Reading substitutions in a minibinder against bacterial 2-hydroxychromene-2-carboxylate isomerase

Target isomerase: MSREITFWFEFASTYSYLSVMRIGALASANGINVVWKPFLLGPIFAAQGWHSSPFNLYPAKGHYMWRDMERQCAARGLPFRRPDVFPQNGLAAARLALAADGHGGTEDFAKAVYTALFQDGADISDEEVLLQCLQQAGLDGSLMAQAGSPEVKAALRAQTEQAIAAGIFGAPSFTCRGELFWGDDRLEQALDHAAGPAI

Starting binder: MSEETQMAFKKRLEALGELFKTANKEERKELKEQALDIADEFHDEMAYIEDVKEFTKAFNVYIGQWLFINKHLSDN

This is the structural model for those sequences.
Amino acid sequence: MSREITFWFEFASTYSYLSVMRIGALASANGINVVWKPFLLGPIFAAQGWHSSPFNLYPAKGHYMWRDMERQCAARGLPFRRPDVFPQNGLAAARLALAADGHGGTEDFAKAVYTALFQDGADISDEEVLLQCLQQAGLDGSLMAQAGSPEVKAALRAQTEQAIAAGIFGAPSFTCRGELFWGDDRLEQALDHAAGPAI
Amino acid sequence: MSEETQMAFKKRLEALGELFKTANKEERKELKEQALDIADEFHDEMAYIEDVKEFTKAFNVYIGQWLFINKHLSDN
């Protein structure tokens, strides 16, 4: 059985930043392959019966989230700046991450987008920002056109439906052999599970 | 995004919901896919929204589209 973990991330998710920036090194150190799966939180919220993001529905929770992100990033020495504009539209970035999978660049692209968003304060819906993220990942700018194709649009929708079917209710999430782990603070447990016996 | 544009998307989804009520199994699958395409189109249009408050309202409308699809364009 291959040692594998599926990492479910969403570009409009703050807590996904914590995992995106560390899962590659942690997984590699344990001989674990990471399958990078972007998905969309909007449909996840709808599946919960919610009419808005839980952080907008519960303002105290939203305030807590920004403070918690500041604490978590400070504790690990991870640069973090609350963007002036948030939430942002992560759809184009998600489609690009999916298109990049066929070229082996999804991890580096995802890191570049999250860096642009939470370190540089850039607008990740901006085509020029995304082109720079592609370049940083060593990917060709022609992926912009591929990301807009019917095939990639359908694939992202199907992947989001797979996330719902897997019981995913938030980001970041990790799945391995039918087990679901939610939140960056469960990443090590998910990796331990992936490194253990296939049972 | 104008209220007129948001209403146009809503009317398109509602029309599919009405057709779904009398559709056979194969037609229902097709209608759901068409509705999901409409929601994707709406999400694409949100890329042009620069104002944060306007974006947040549009995002809530987008979630509402998925709620509608789950309720009216699903066999369960």

All structures and binding effects here are computed rather than measured, and may be mistaken.

1. In the starting binder, the first parent, D40 on helix 2 forms a salt bridge with target R157. Is the D40N mutant expected to keep, gain or lose binding? Prediction: Likely to lose a great deal. The mutant has no reliably modelled pose. Asparagine keeps the size but drops the negative charge, so pairing with the arginine probably matters.

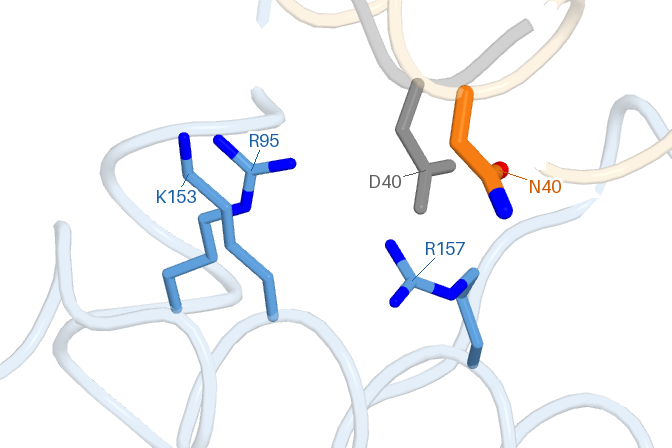
D40N beside target R95, K153 and R157, with the old side chain gray, the new one orange and target residues blue. Each close-up shows one of several predicted models, with close polar atoms joined by dashes; the discussion ignores those that don't recur across predictions.

2. Binder E33 on helix 2 grazes target R157, and Y62 on helix 3 brushes target L40, G42 and P43. Is binding lower or higher after E33Q with Y62V? Prediction: Much lower. No dependable complex emerges. Losing a charge or an aromatic ring may cost more than these faint contacts suggest, but the two effects cannot be separated.

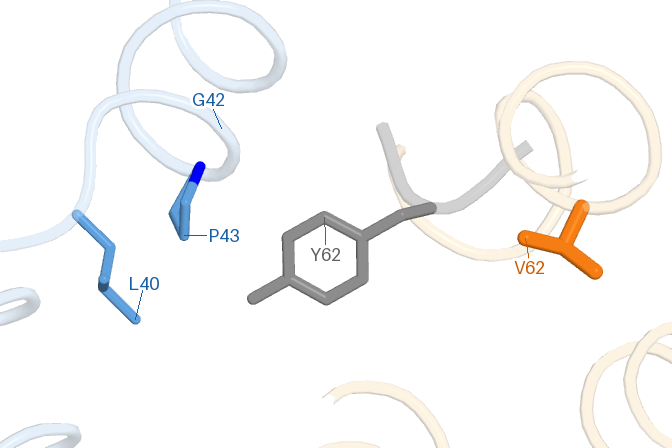
Y62V, laid onto the parent's pose, near target L40, G42 and P43.

3. Binder H43 on helix 2 rests against target L40 and L91 and hydrogen-bonds to N89. Any binding penalty from H43F? Prediction: Yes, a penalty. The mutant's placement is uncertain. Phenylalanine offers a ring without polar atoms, which may suit this partly polar site less well.

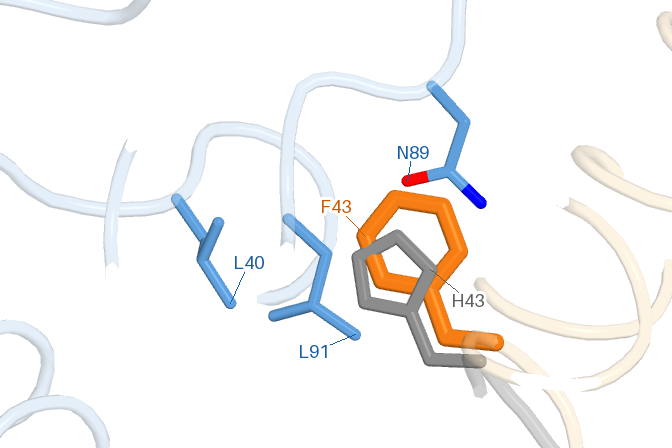
H43F among target L40, N89 and L91.

4. On helix 3, binder F55 lies against target loop residues P87, Q88 and N89, while N60 hydrogen-bonds to target S52. Should F55D with N60E be avoided? Prediction: Yes, binding drops sharply. There is no trustworthy pose to inspect. Replacing a packed ring with a small acid is a plausible cause, though N60E could contribute.

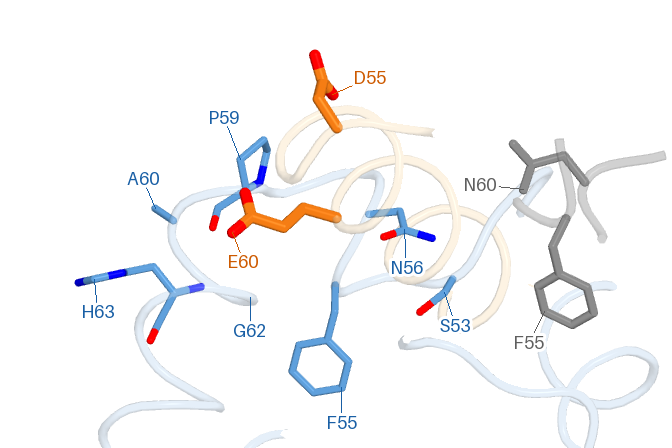
F55D and N60E, laid onto the parent's pose, with target residues including S53, N56 and P59.

5. The parent is still the starting binder, whose W66 on helix 3 leans on target P43. Would W66H be expected to keep, gain or lose binding? Prediction: Likely to gain, and this mutant becomes the parent. H66 meets the same proline, so the contacts do not explain the gain. A smaller, more polar ring may simply fit better here.

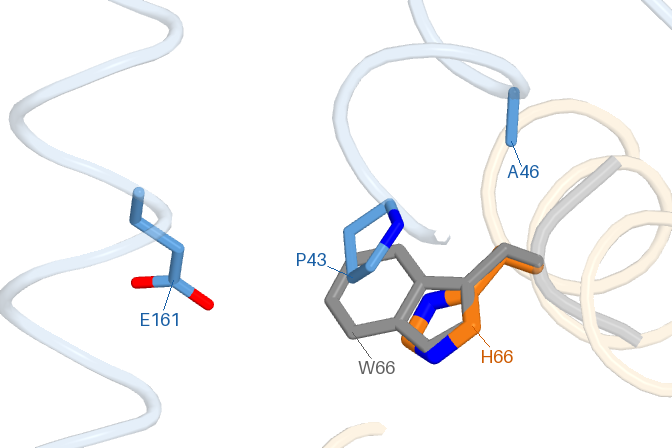
W66H with target P43, A46 and E161.

6. Binder F55 covers the target loop at P87, Q88 and N89. Is binding lower or higher after F55Y? Prediction: Much higher, so F55Y joins W66H in the parent. Y55 lies against target P87 and N89. Elsewhere, binder D40 gains packing with target R157 and binder A47 with target N89, while binder N60 loses its hydrogen bond to target S52. A ring with a hydroxyl may suit this partly polar loop, although no new hydrogen bond appears.

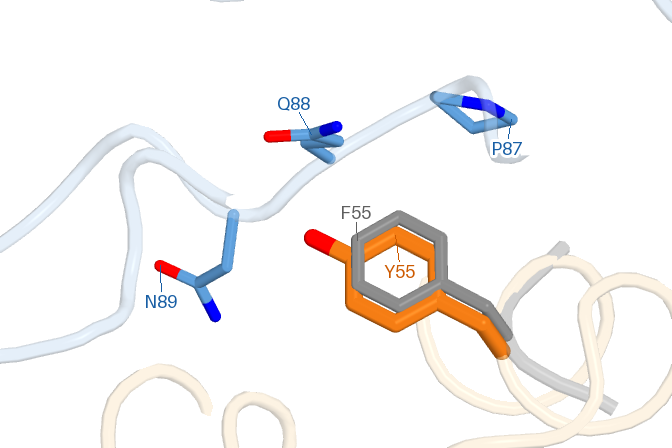
F55Y against target P87, Q88 and N89.

7. Binder Y55 contacts target P87 and N89, and I63, further along helix 3, nestles among target F45, A46, H51 and S52. Any binding penalty from Y55V with I63M? Prediction: Yes, a heavy one. The mutant cannot be placed with confidence. Valine lacks the ring's broad surface and methionine is more flexible than isoleucine, so either could loosen the packing.

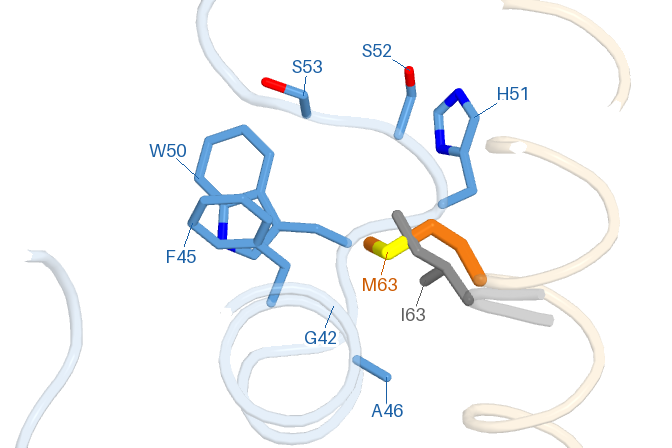
I63M with target residues including F45, A46, H51 and S52.

8. Binder Y55 reaches target P87 and N89 from within helix 3. Should Y55P be avoided? Prediction: Yes, binding drops steeply. The binder adopts a different pose, with P55 against target A46, G49, W50 and H51. Proline removes the aromatic ring and cannot donate a backbone hydrogen bond, so it may disturb both the packing and the helix.

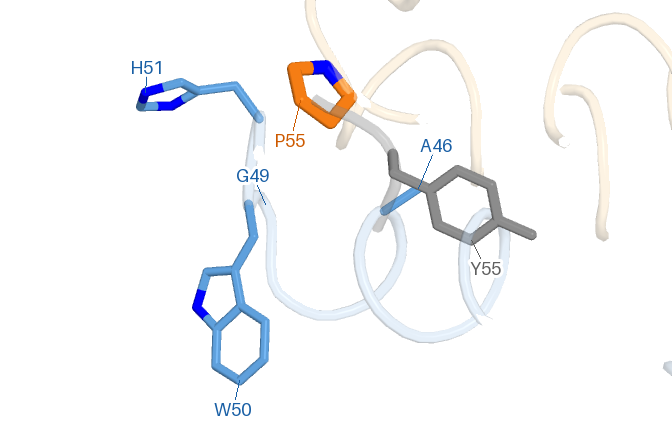
Y55P, with the parent laid onto the new pose, near target A46, G49, W50 and H51.

9. In the parent, N60 touches target S52, and Y62 sits against target G42 and P43. Is the mutant with N60D and Y62F expected to keep, gain or lose binding? Prediction: Likely to keep it, and neither substitution is carried forward. D60 adds a hydrogen bond to target S52, and F62 retains the ring's contacts. The hydroxyl at 62 seems dispensable, unless the two effects cancel.

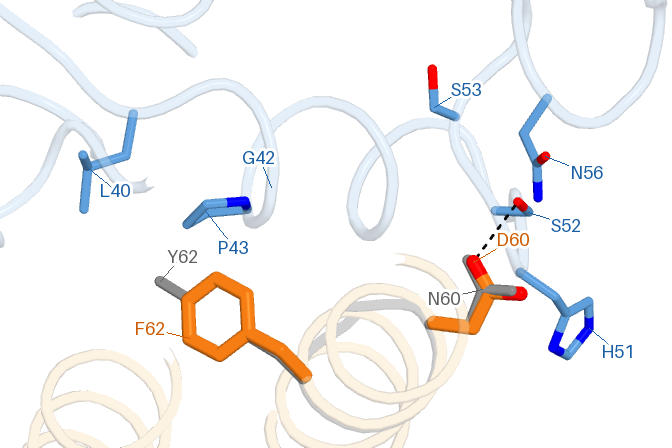
N60D and Y62F with target residues including G42, P43 and S52.

10. Binder A47 on helix 2 is tucked against target N89. Is binding lower or higher after A47I? Prediction: Far lower. I47 touches target S125 as well as N89, but binder F59 loses contact with target G42. The bulky, branched side chain may act as a wedge, gaining a neighbor while spoiling the wider fit.

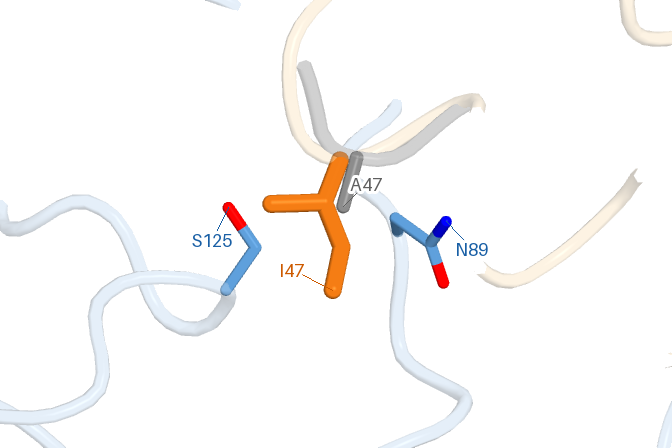
A47I beside target N89 and S125.

11. Binder M46 on helix 2 only skims target N89. Any binding penalty from M46L? Prediction: Yes, a penalty. L46 is just as peripheral, while binder Y62 loses contact with target G42. The local contacts offer no explanation, though the binder's helices might shift.

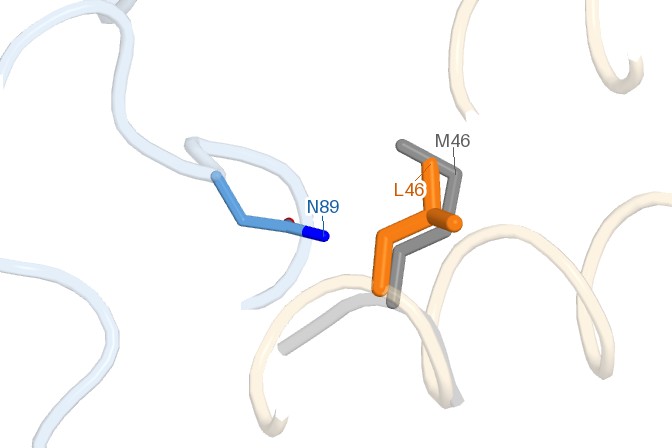
M46L near target N89.

12. Binder H66 rests on P43 in a target helix. Should H66I be avoided? Prediction: Yes, binding drops. I66 touches target P43 and A46, and binder N60 regains its hydrogen bond to target S52, but binder Y62 comes away from target G42 and P43. Histidine's compact, flat ring may better accommodate that neighboring tyrosine.

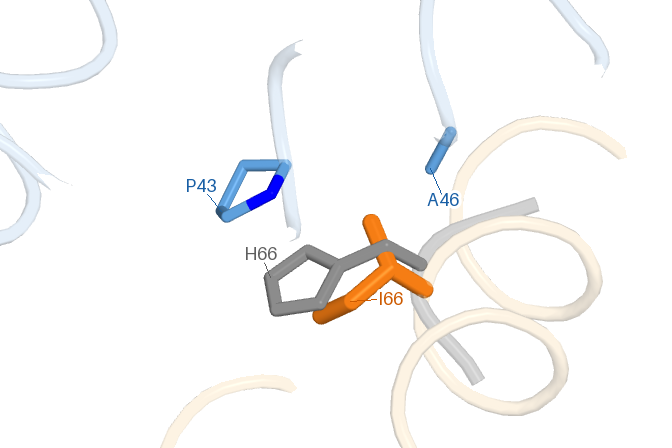
H66I against target P43 and A46.

13. The parent still carries just W66H and F55Y. Its D44 on helix 2 forms a salt bridge with target R95, while its loop residue E50 has no lasting target contact. Is D44E with E50K expected to keep, gain or lose binding? Prediction: Likely to gain, and both enter the parent. E44 packs against target L91 and R95 and forms salt bridges with R95 and K153. K50 pairs with target D123, while binder D40 loses its packing with target R157. A longer acid and a complementary loop charge could each help, but neither is tested alone.

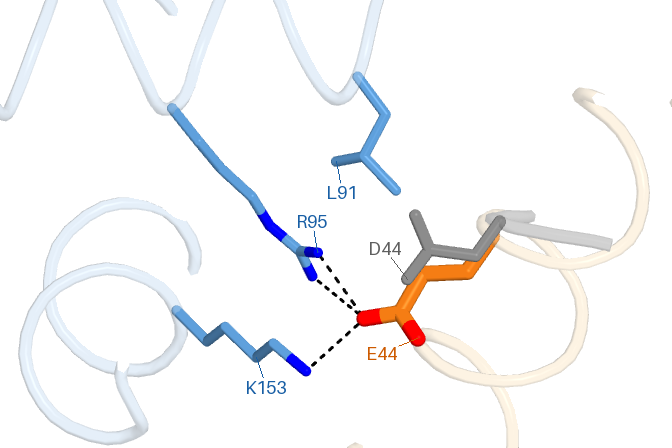
D44E with target L91, R95 and K153.

14. Binder H43 contacts target L40 and L91 and makes a backbone hydrogen bond with N89. Is binding lower or higher after H43Y? Prediction: Neither; essentially the same, so the parent keeps H43. Y43 preserves those contacts and adds packing with target N89, and binder D40 again packs against target R157. Since phenylalanine fares worse in the starting binder, this site seems to prefer a ring with a polar group.

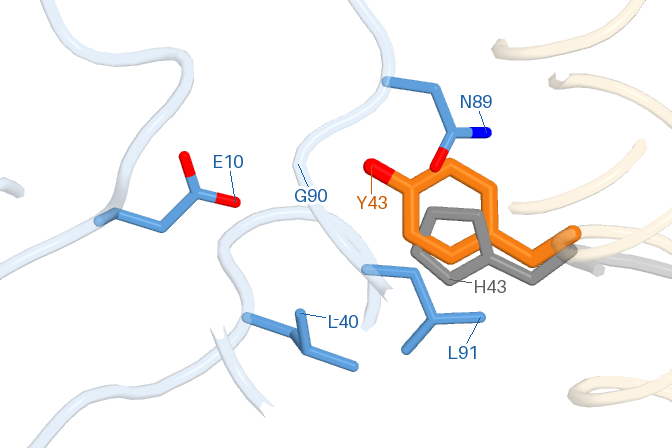
H43Y with target residues including L40, N89 and L91.

15. Binder I63 fills the space among target F45, A46, H51 and S52. Any binding penalty from I63N? Prediction: Yes, a penalty, and the parent stands. N63 retains only target H51, although binder N60 recovers its hydrogen bond to target S52. A polar amide probably cannot replace the hydrophobic packing against target F45 and A46.

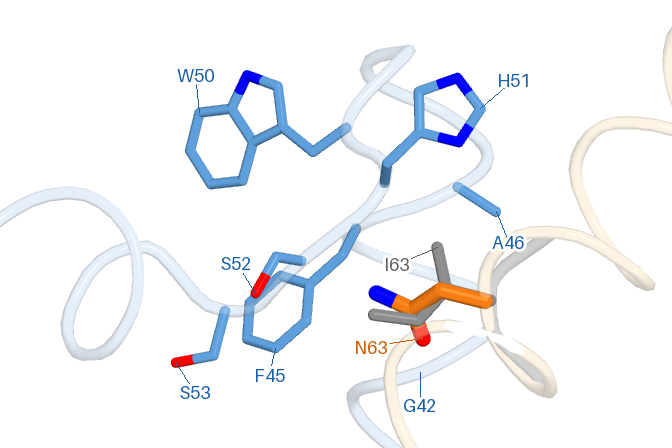
I63N with target residues including F45, A46, H51 and S52.

The best design overall is mutant 13, which carries D44E, E50K, F55Y and W66H. Its interface is modelled with confidence, and it is predicted to bind far better than the start.

Final binder: MSEETQMAFKKRLEALGELFKTANKEERKELKEQALDIADEFHEEMAYIKDVKEYTKAFNVYIGQHLFINKHLSDN

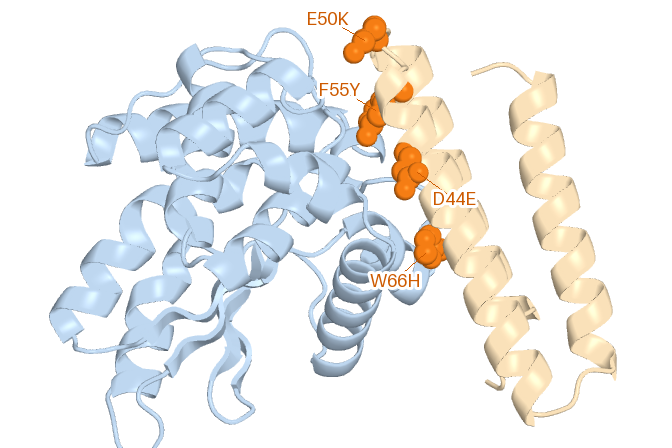
The final complex, with the target pale blue, the binder pale orange and side chains that differ from the start as orange spheres.

Against this target, the predictions favor an acidic face on binder helix 2: E33, D37 and D40 pair with target R157, D40 and E44 with target R95, and E44 with target K153. The same helix does best with a polar ring at 43, histidine or tyrosine, and a small residue at 47. Lysine at loop position 50, opposite target D123, is favored in combination with E44.

On binder helix 3, they favor close packing: tyrosine at 55 against the target's P87 to N89 loop, aromatic rings at 59 and 62 near target G42, isoleucine at 63 against target F45 and A46, and histidine at 66 on target P43. They argue against neutralizing binder D40, removing the ring at 55, or placing phenylalanine at 43, leucine at 46, isoleucine at 47 or 66, or asparagine at 63.